# A minibinder against FliW, replacement by replacement

The surface this binder covers is a patch of loops and strands where nonpolar and aromatic side chains lie beside charged ones. It belongs to the flagellar assembly factor FliW of Methylomagnum ishizawai, and the 94-residue binder meets it with its third and fourth helices. All structures and binding effects here are a prediction model's plausible guesses, and none has been measured.

Target sequence: MQALPTLAFGEQPIDPDTLIHFPEGIIGFEDCTSFKLFHEEGGEELVYWLQSADRPDLSLSVADPVRFGIHYDFALDDREAALIGLEQPEDAQILLVLYKKADQPGIHGAIGAPLVVNVKNRQALQKVLDNIESGALLNALVHAQTH

Starting binder: MKYKKEFLEFLDEAIEELEDSDNPAEKEFYEYLKDLKEVLEEYEDPEELRKELVGMALKYQYLWYELIKNPRSKKIYSRYSKYYNKAMKELRNQ

Predicted structure:
């Protein structure tokens, strides 16, 4: 498959009854395969939430890499494309899991393991990229963009 | 509680395997696994245990991304993930 475009995430509200399915889960939570993605009301459009339908007490923060100037140059292999039913590269939306390092200020993005969501069928996977740092600090960029 | 016994047996093996590692992420994982063993041994209430296990996994999210960067630590992480998720499933059913 050709390299996936890094497209700005659409701003359409996520229907609360709409699930995104991760057949292989997310790193750290591999048994959680169903999530709802929604925007924080009154907050910045830079952060979204993946709320596990499997574990009500689990919510992961995610962000649009385009908002941080991050553009990828990778493709899914045939197994990965088939796993999420991705027929065209343009149907893929890339998102980044956000996390904090213990007791440190700032928010990091898992830039080395982006989420790839097929917007046509809402199937997704997390792809580990071999030649990219596992994470990057995003906090200063978030403040600068919200002016 | 069969899930706890199997998990503790894995933890003993992984702790021994990582004890002398020079890899910074593996050193931190070693300490995490030792803390996890203590939590599994000390907590008796399933609900309290479940909450602690979720909190620990979230607190160390950064570590998982470091561990998957090389083959050895990735294999150990994958084994850990299997036992962790089995424990979480069993605790959810109590």
């Amino acid at each position: 498959m050709q390299a996936l475009p890094t497209l700005a995430f659409g701003e359409q509200p996520i229907d609360p009854d709409t699930l995104i399915h991760f057949p292989e889960g997310i790193i750290g939570f591999e048994d959680c395969t169903s999530f709802k993605l929604f925007h924080e009301e009154g907050g910045e459009e830079l952060v979204y939430w993946l709320q596990s339908a499997d574990r009500p007490d689990l919510s992961l923060s995610v962000a649009d890499p385009v908002r941080f100037g991050i553009h990828y140059d990778f493709a899914l292999d045939d197994r990965e494309a088939a796993l999420i039913g991705l027929e065209q590269p343009e149907d893929a939306q890339i998102l980044l899991v956000l996390y904090k390092k213990a007791d440190q200020p700032g928010i990091h993005g898992a830039i080395g393991a982006p989420l790839v969501v097929n917007v046509k069928n809402r199937q997704a996977l997390q792809k580990v990229l071999d030649n990219i740092e596992s994470g990057a600090l995003l906090n200063a960029l978030v403040h600068a963009q919200t002016h | 509680m069969k899930y706890k016994k199997e998990f503790l047996e894995f933890l003993d093996e992984a702790i021994e395997e990582l004890e002398d590692s020079d890899n910074p992420a593996e050193k931190e994982f070693y300490e995490y696994l030792k803390d996890l063993k203590e939590v599994l041994e000390e907590y008796e209430d399933p609900e309290e245990l479940r909450k602690e296990l979720v909190g620990m996994a979230l607190k160390y999210q950064y570590l998982w991304y470091e561990l998957i960067k090389n083959p050895r630590s990735k294999k150990i992480y994958s084994r850990y993930s299997k036992y962790y998720n089995k424990a979480m499933k069993e605790l959810r059913n109590q």

Each trial alters the template, meaning the best design so far, and is compared with it.

## K89R

Does K89R make this binder stickier to the target? Yes, it is predicted to be stickier. Lys89, in the binder's helix 4, has no lasting contact with FliW, whereas arginine forms a salt bridge with the target's Asp31. Its broad, charged tip may reach the carboxylate more easily. The replacement joins the template.

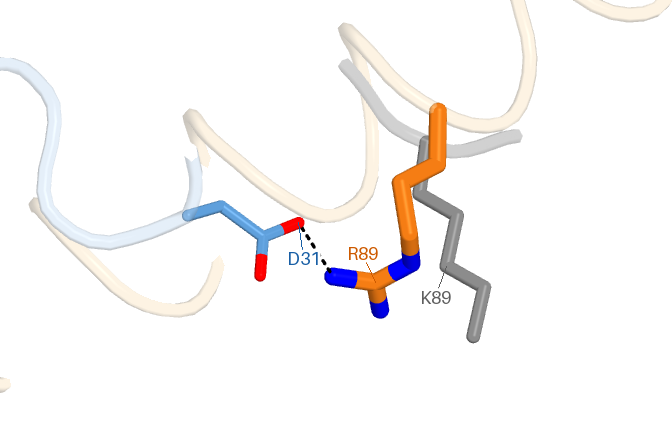
K89R beside the target's Asp31, with the old side chain gray, the new one orange and target residues blue. Throughout, dashed lines are the polar contacts of just the one model drawn; the description keeps to bonds found in a majority of the models.

## K69S and Y84K

Is binding lost with K69S and Y84K together? No, the model predicts a gain. In helix 3, Lys69 hydrogen-bonds to the target backbone at Leu129 and Ile132, while serine only grazes the target's Ser134. In helix 4, Tyr84 brushes the target's Gly28, Phe29 and Arg55, while lysine donates a hydrogen bond to the Gly28 backbone.

Elsewhere, the binder's Tyr65 gains contact with Val97, its Glu66 trades a hydrogen bond to Ser134 for a salt bridge with Lys101, and its Arg89 loses the bridge to Asp31. This trial cannot divide the credit between the replacements, and both are carried forward.

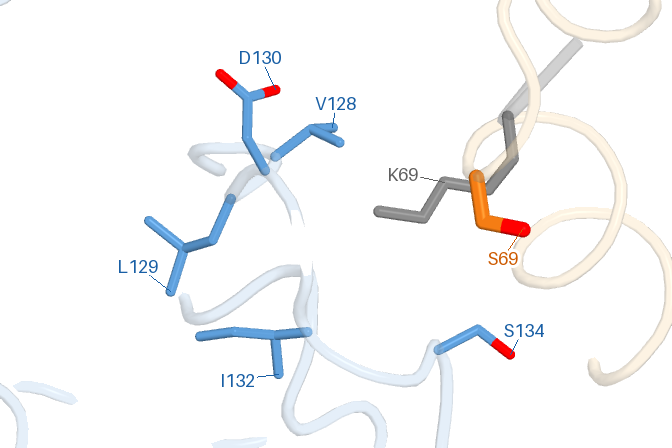
K69S with the target's Val128, Leu129, Asp130, Ile132 and Ser134.

## L58W

Should I prioritize L58W when choosing which binders to make? No, predicted binding falls sharply. The binder's Leu58, in helix 3, rests against the target's Phe29 and the target's own Leu58. Tryptophan keeps the leucine contact but loses Phe29, so its large, rigid rings probably fit this nonpolar spot poorly. The template keeps leucine.

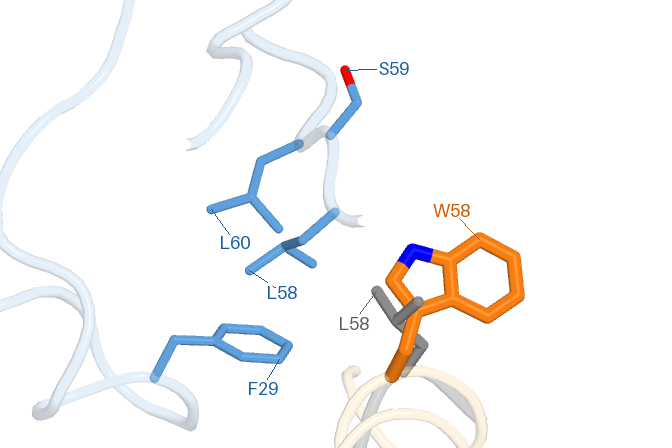
L58W with the target's Phe29, Leu58, Ser59 and Leu60.

## Y77L

Does Y77L strengthen the binder's hold? No, the computed hold is far weaker. Tyr77, in helix 4, lies against the target's Ile27 and Glu30 and hydrogen-bonds to Glu30 and the Gly28 backbone. Leucine cannot make those bonds and just skims Ile27. Other contacts shift, with the binder's Arg92 gaining a salt bridge to Asp31 and its Gln61 losing Tyr99, but the gains apparently do not compensate. Tyrosine stays.

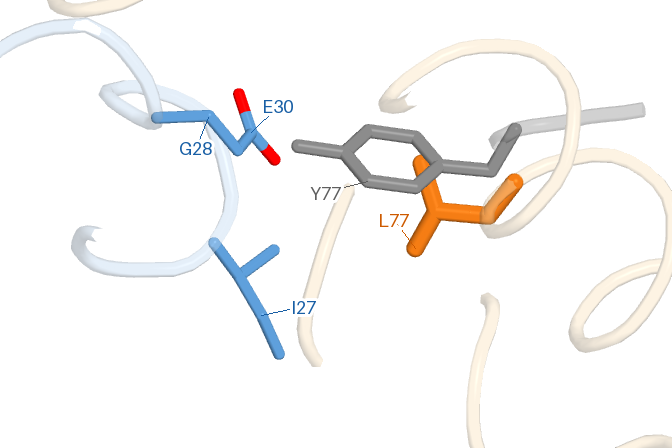
Y77L with the target's Ile27, Gly28 and Glu30.

## Y77H

Does binding suffer with Y77H? Yes, it is expected to decline. Histidine is aromatic and can form hydrogen bonds, yet here it makes none with the target and only brushes Ile27 and Glu30. It is probably too short to put a polar group where tyrosine puts its hydroxyl. The template is unchanged.

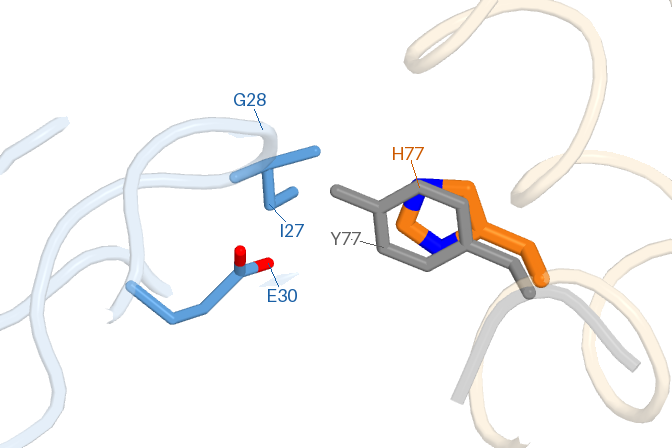
Y77H with the target's Ile27, Gly28 and Glu30.

## Y65I

Does Y65I deserve priority? No, modelled binding drops steeply. Tyr65, in helix 3, nestles among the target's Ile27, Val97, Tyr99, Ala110 and Ala113 and hydrogen-bonds to Gln126. Isoleucine retains Ile27 and Ala113 and picks up Ser134, but loses the rest. A short, branched side chain seems unable to fill this pocket or reach its polar partner, and the replacement is dropped.

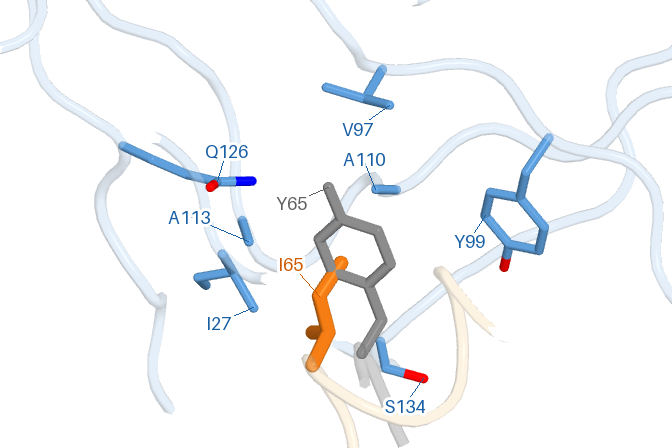
Y65I with the target's Ile27, Val97, Tyr99, Ala110, Ala113, Gln126 and Ser134.

## R89K

Is the binder stickier with R89K? No, it is predicted to be about equally sticky. With the Asp31 bridge already gone, Arg89 merely grazes the target's Arg55, and lysine does the same. The binder's Arg50 gains contact with Arg55 too. Arginine's earlier advantage seems to have depended on that bridge, though it stays in the template.

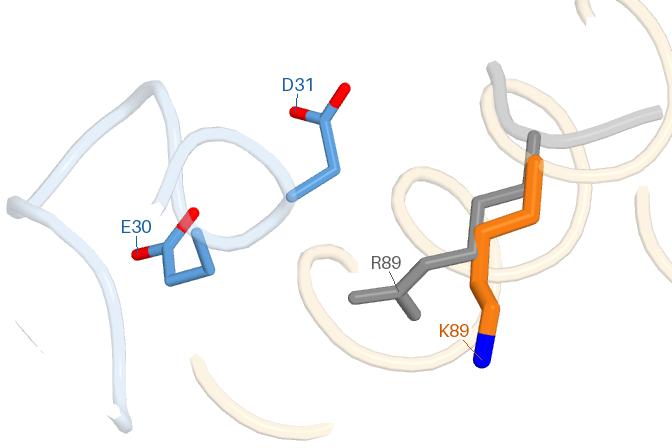
R89K with the target's Glu30 and Asp31.

## Y65F

Is binding lost with Y65F? Yes, predicted binding declines greatly. Phenylalanine preserves the ring's contacts with the target's Ile27, Val97, Tyr99 and Ala110, but loses Ala113 and the hydrogen bond to Gln126. The binder's Trp64 newly meets Ile27. Since only a hydroxyl is removed, that group and its bond probably matter a great deal. Tyr65 remains.

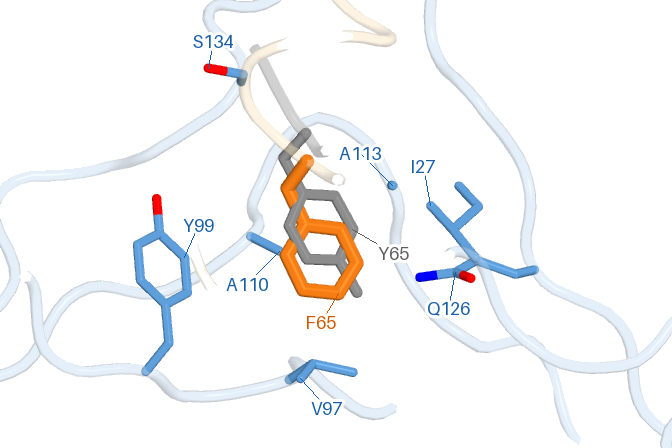
Y65F with the target's Ile27, Val97, Tyr99, Ala110, Ala113, Gln126 and Ser134.

## W64F

Should W64F move up the list of binders to make? Yes, computed binding rises. Both rings lie against the target's Gly28 from helix 3. Elsewhere, the binder's Val54 gains contact with the target's Leu58 and its Arg50 with Arg55, while its Tyr77 stops packing against Glu30. The smaller ring may let the helix settle more snugly, though its own contacts do not explain the gain. Phe64 enters the template.

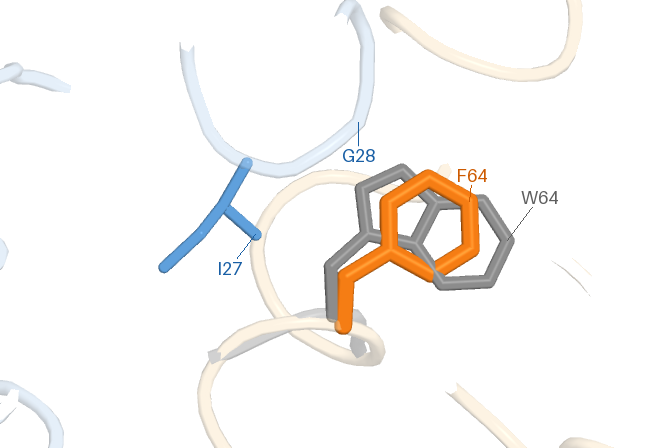
W64F with the target's Ile27 and Gly28.

## Y62R

Does Y62R make the binder stickier? No, it is expected to be less sticky. Tyr62, in helix 3, lies along the target's Tyr99, Lys101 and Ala102. Arginine loses Ala102, and the binder's neighboring Gln61 loses Tyr99. A flexible cation beside Lys101 is plausibly a poorer partner than a flat, neutral ring. The template keeps tyrosine.

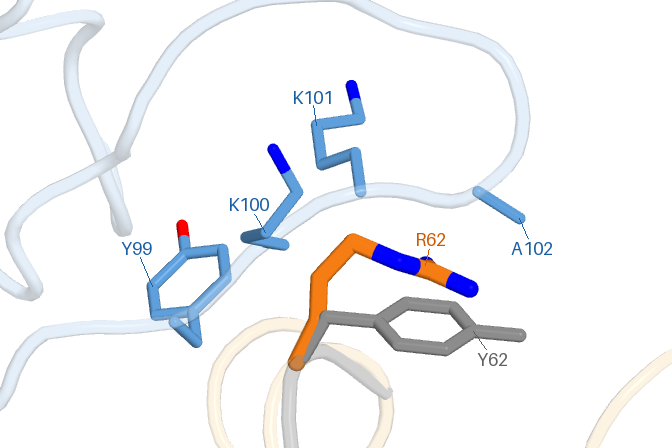
Y62R with the target's Tyr99, Lys100, Lys101 and Ala102.

## S69Y

Does S69Y cost any binding? Yes, binding declines in the prediction. Ser69 now sits against the target's Ser134. Tyrosine keeps that contact, adds Gly112 and Val128, and hydrogen-bonds to the backbone of Gly112 and Leu129. These richer contacts do not account for the decline, although fitting in a bulky ring may carry a cost. Serine stays.

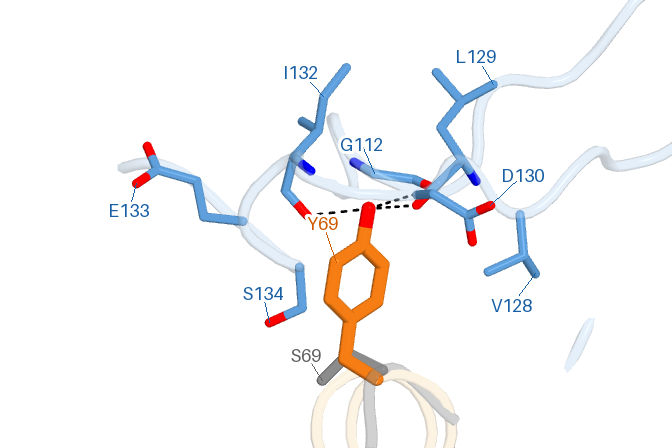
S69Y with the target's Gly112, Val128, Leu129, Asp130, Ile132, Glu133 and Ser134.

## I68V

Is I68V worth prioritizing? Yes, predicted binding rises. Ile68, in helix 3, touches the target's Ile27 and Val128. Valine, one carbon smaller, touches only Val128, while the binder's Tyr77 regains its packing against Glu30. Trimming the side chain may give that tyrosine room to settle. The template takes Val68.

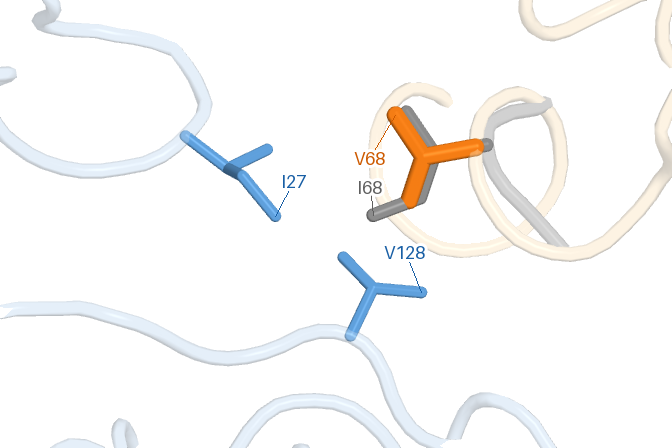
I68V with the target's Ile27 and Val128.

## R89Y

Does R89Y tighten the binder's grip? No, the modelled grip is about the same. In this template Arg89 only skims the target's Glu30 and Asp31, and tyrosine finds no lasting partner. The binder's Arg92 gains a salt bridge with Asp54. Position 89 again looks peripheral, and arginine is retained.

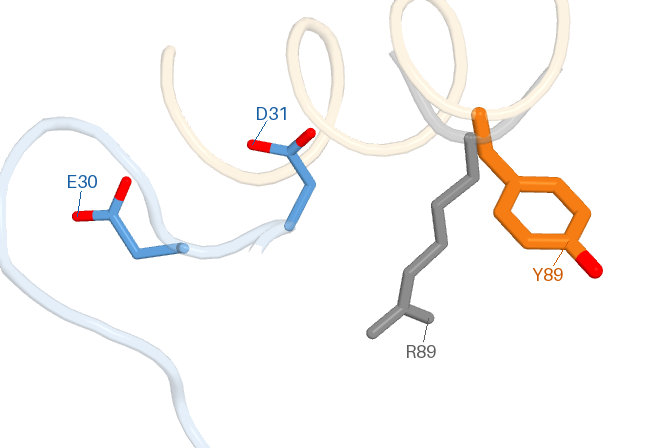
R89Y with the target's Glu30 and Asp31.

## Y65E

Is binding lost with Y65E? Yes, the computed decline is large. Glutamate keeps only the target's Ala110 and Ala113, giving up Ile27, Val97, Tyr99 and the bond to Gln126. The binder's Gln61 gains a hydrogen bond to the Ile27 backbone but leaves Phe29 and Tyr99, and its Val54 leaves the target's Leu58. A charge is probably costly in this mostly nonpolar pocket, and polarity alone does not stand in for tyrosine. The template is unchanged.

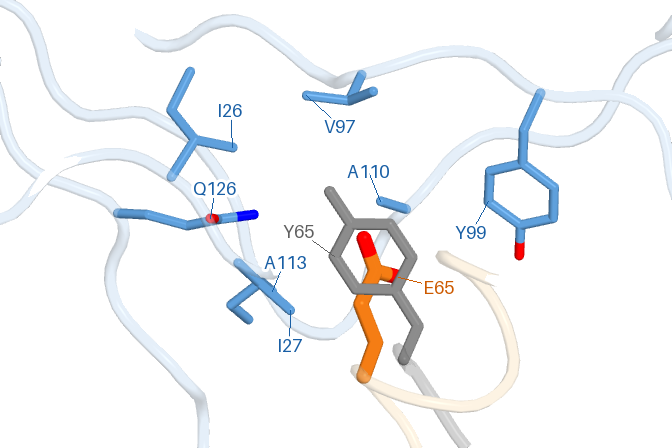
Y65E with the target's Ile26, Ile27, Val97, Tyr99, Ala110, Ala113 and Gln126.

## S81R

Should I give S81R priority? There is no particular reason to, as predicted binding is essentially unchanged. Ser81, in helix 4, hydrogen-bonds to the target's Glu30. Arginine leans against Glu30 without forming a salt bridge, despite their opposite charges, so one contact seems to offset the other. Serine remains.

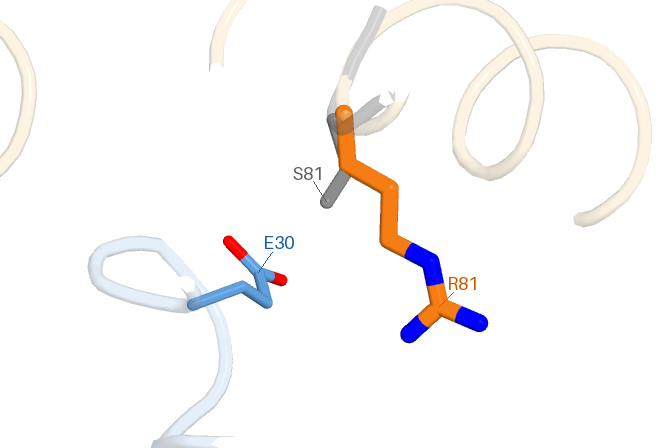
S81R with the target's Glu30.

## K84Y

Does K84Y make this binder stickier? No, it is predicted to be less sticky. Restoring tyrosine removes lysine's hydrogen bond to the target's Gly28 backbone and leaves only glancing contact with Gly28 and Phe29. The binder's Arg50 gains a salt bridge with Asp57 and its Asn85 a hydrogen bond to Glu30, while its Gln61 loses Tyr99. This reversal suggests that Lys84 contributed to the earlier paired gain, and it stays.

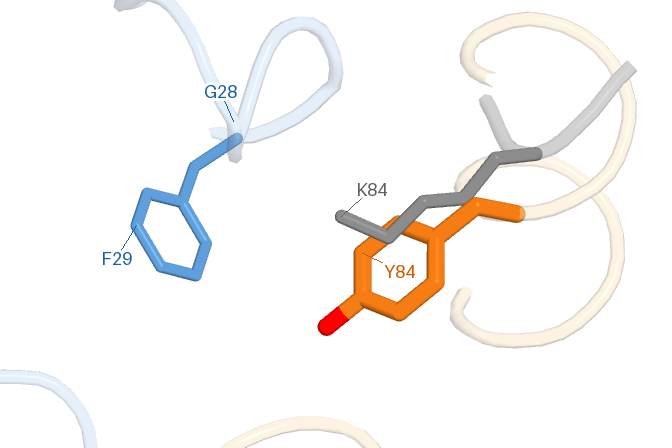
K84Y with the target's Gly28 and Phe29.

## The final design

The best design overall carries W64F, I68V, K69S, Y84K and K89R. It is predicted to bind far better than the starting design, and its interface is modelled with confidence.

Final binder: MKYKKEFLEFLDEAIEELEDSDNPAEKEFYEYLKDLKEVLEEYEDPEELRKELVGMALKYQYLFYELVSNPRSKKIYSRYSKYKNKAMRELRNQ

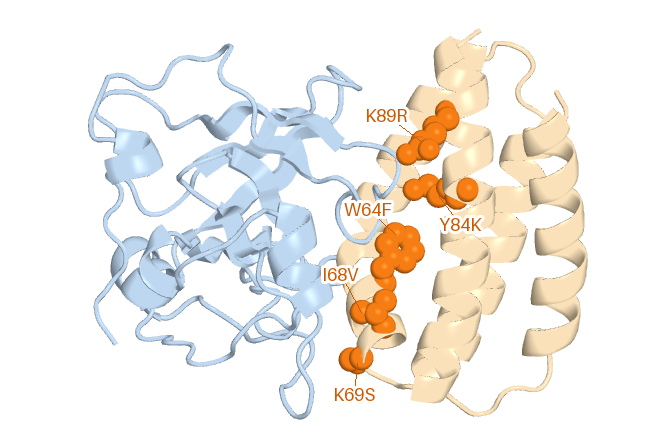
The final complex, with the target pale blue, the binder pale orange and side chains that differ from the start as orange spheres.

## What FliW wants from a binder

The predictions favor tyrosines at binder positions 65 and 77, each combining a ring with a well-placed hydroxyl. Tyr65 fills a largely nonpolar pocket and bonds to the target's Gln126, while Tyr77 bonds to the target's Gly28 backbone and Glu30. Lysine at 84 adds another bond to that backbone. In helix 3, leucine at 58 suits the target's Phe29, and tyrosine at 62 suits the loop around its Lys101.

Modest size is favored nearby, with phenylalanine at binder position 64, valine at 68 and serine at 69. Positions 81 and 89 tolerate the alternatives tried in the later templates. The predictions argue against extra bulk at 58 or 69, arginine at 62, tyrosine at 84 and, above all, giving up the tyrosine at 65 or 77.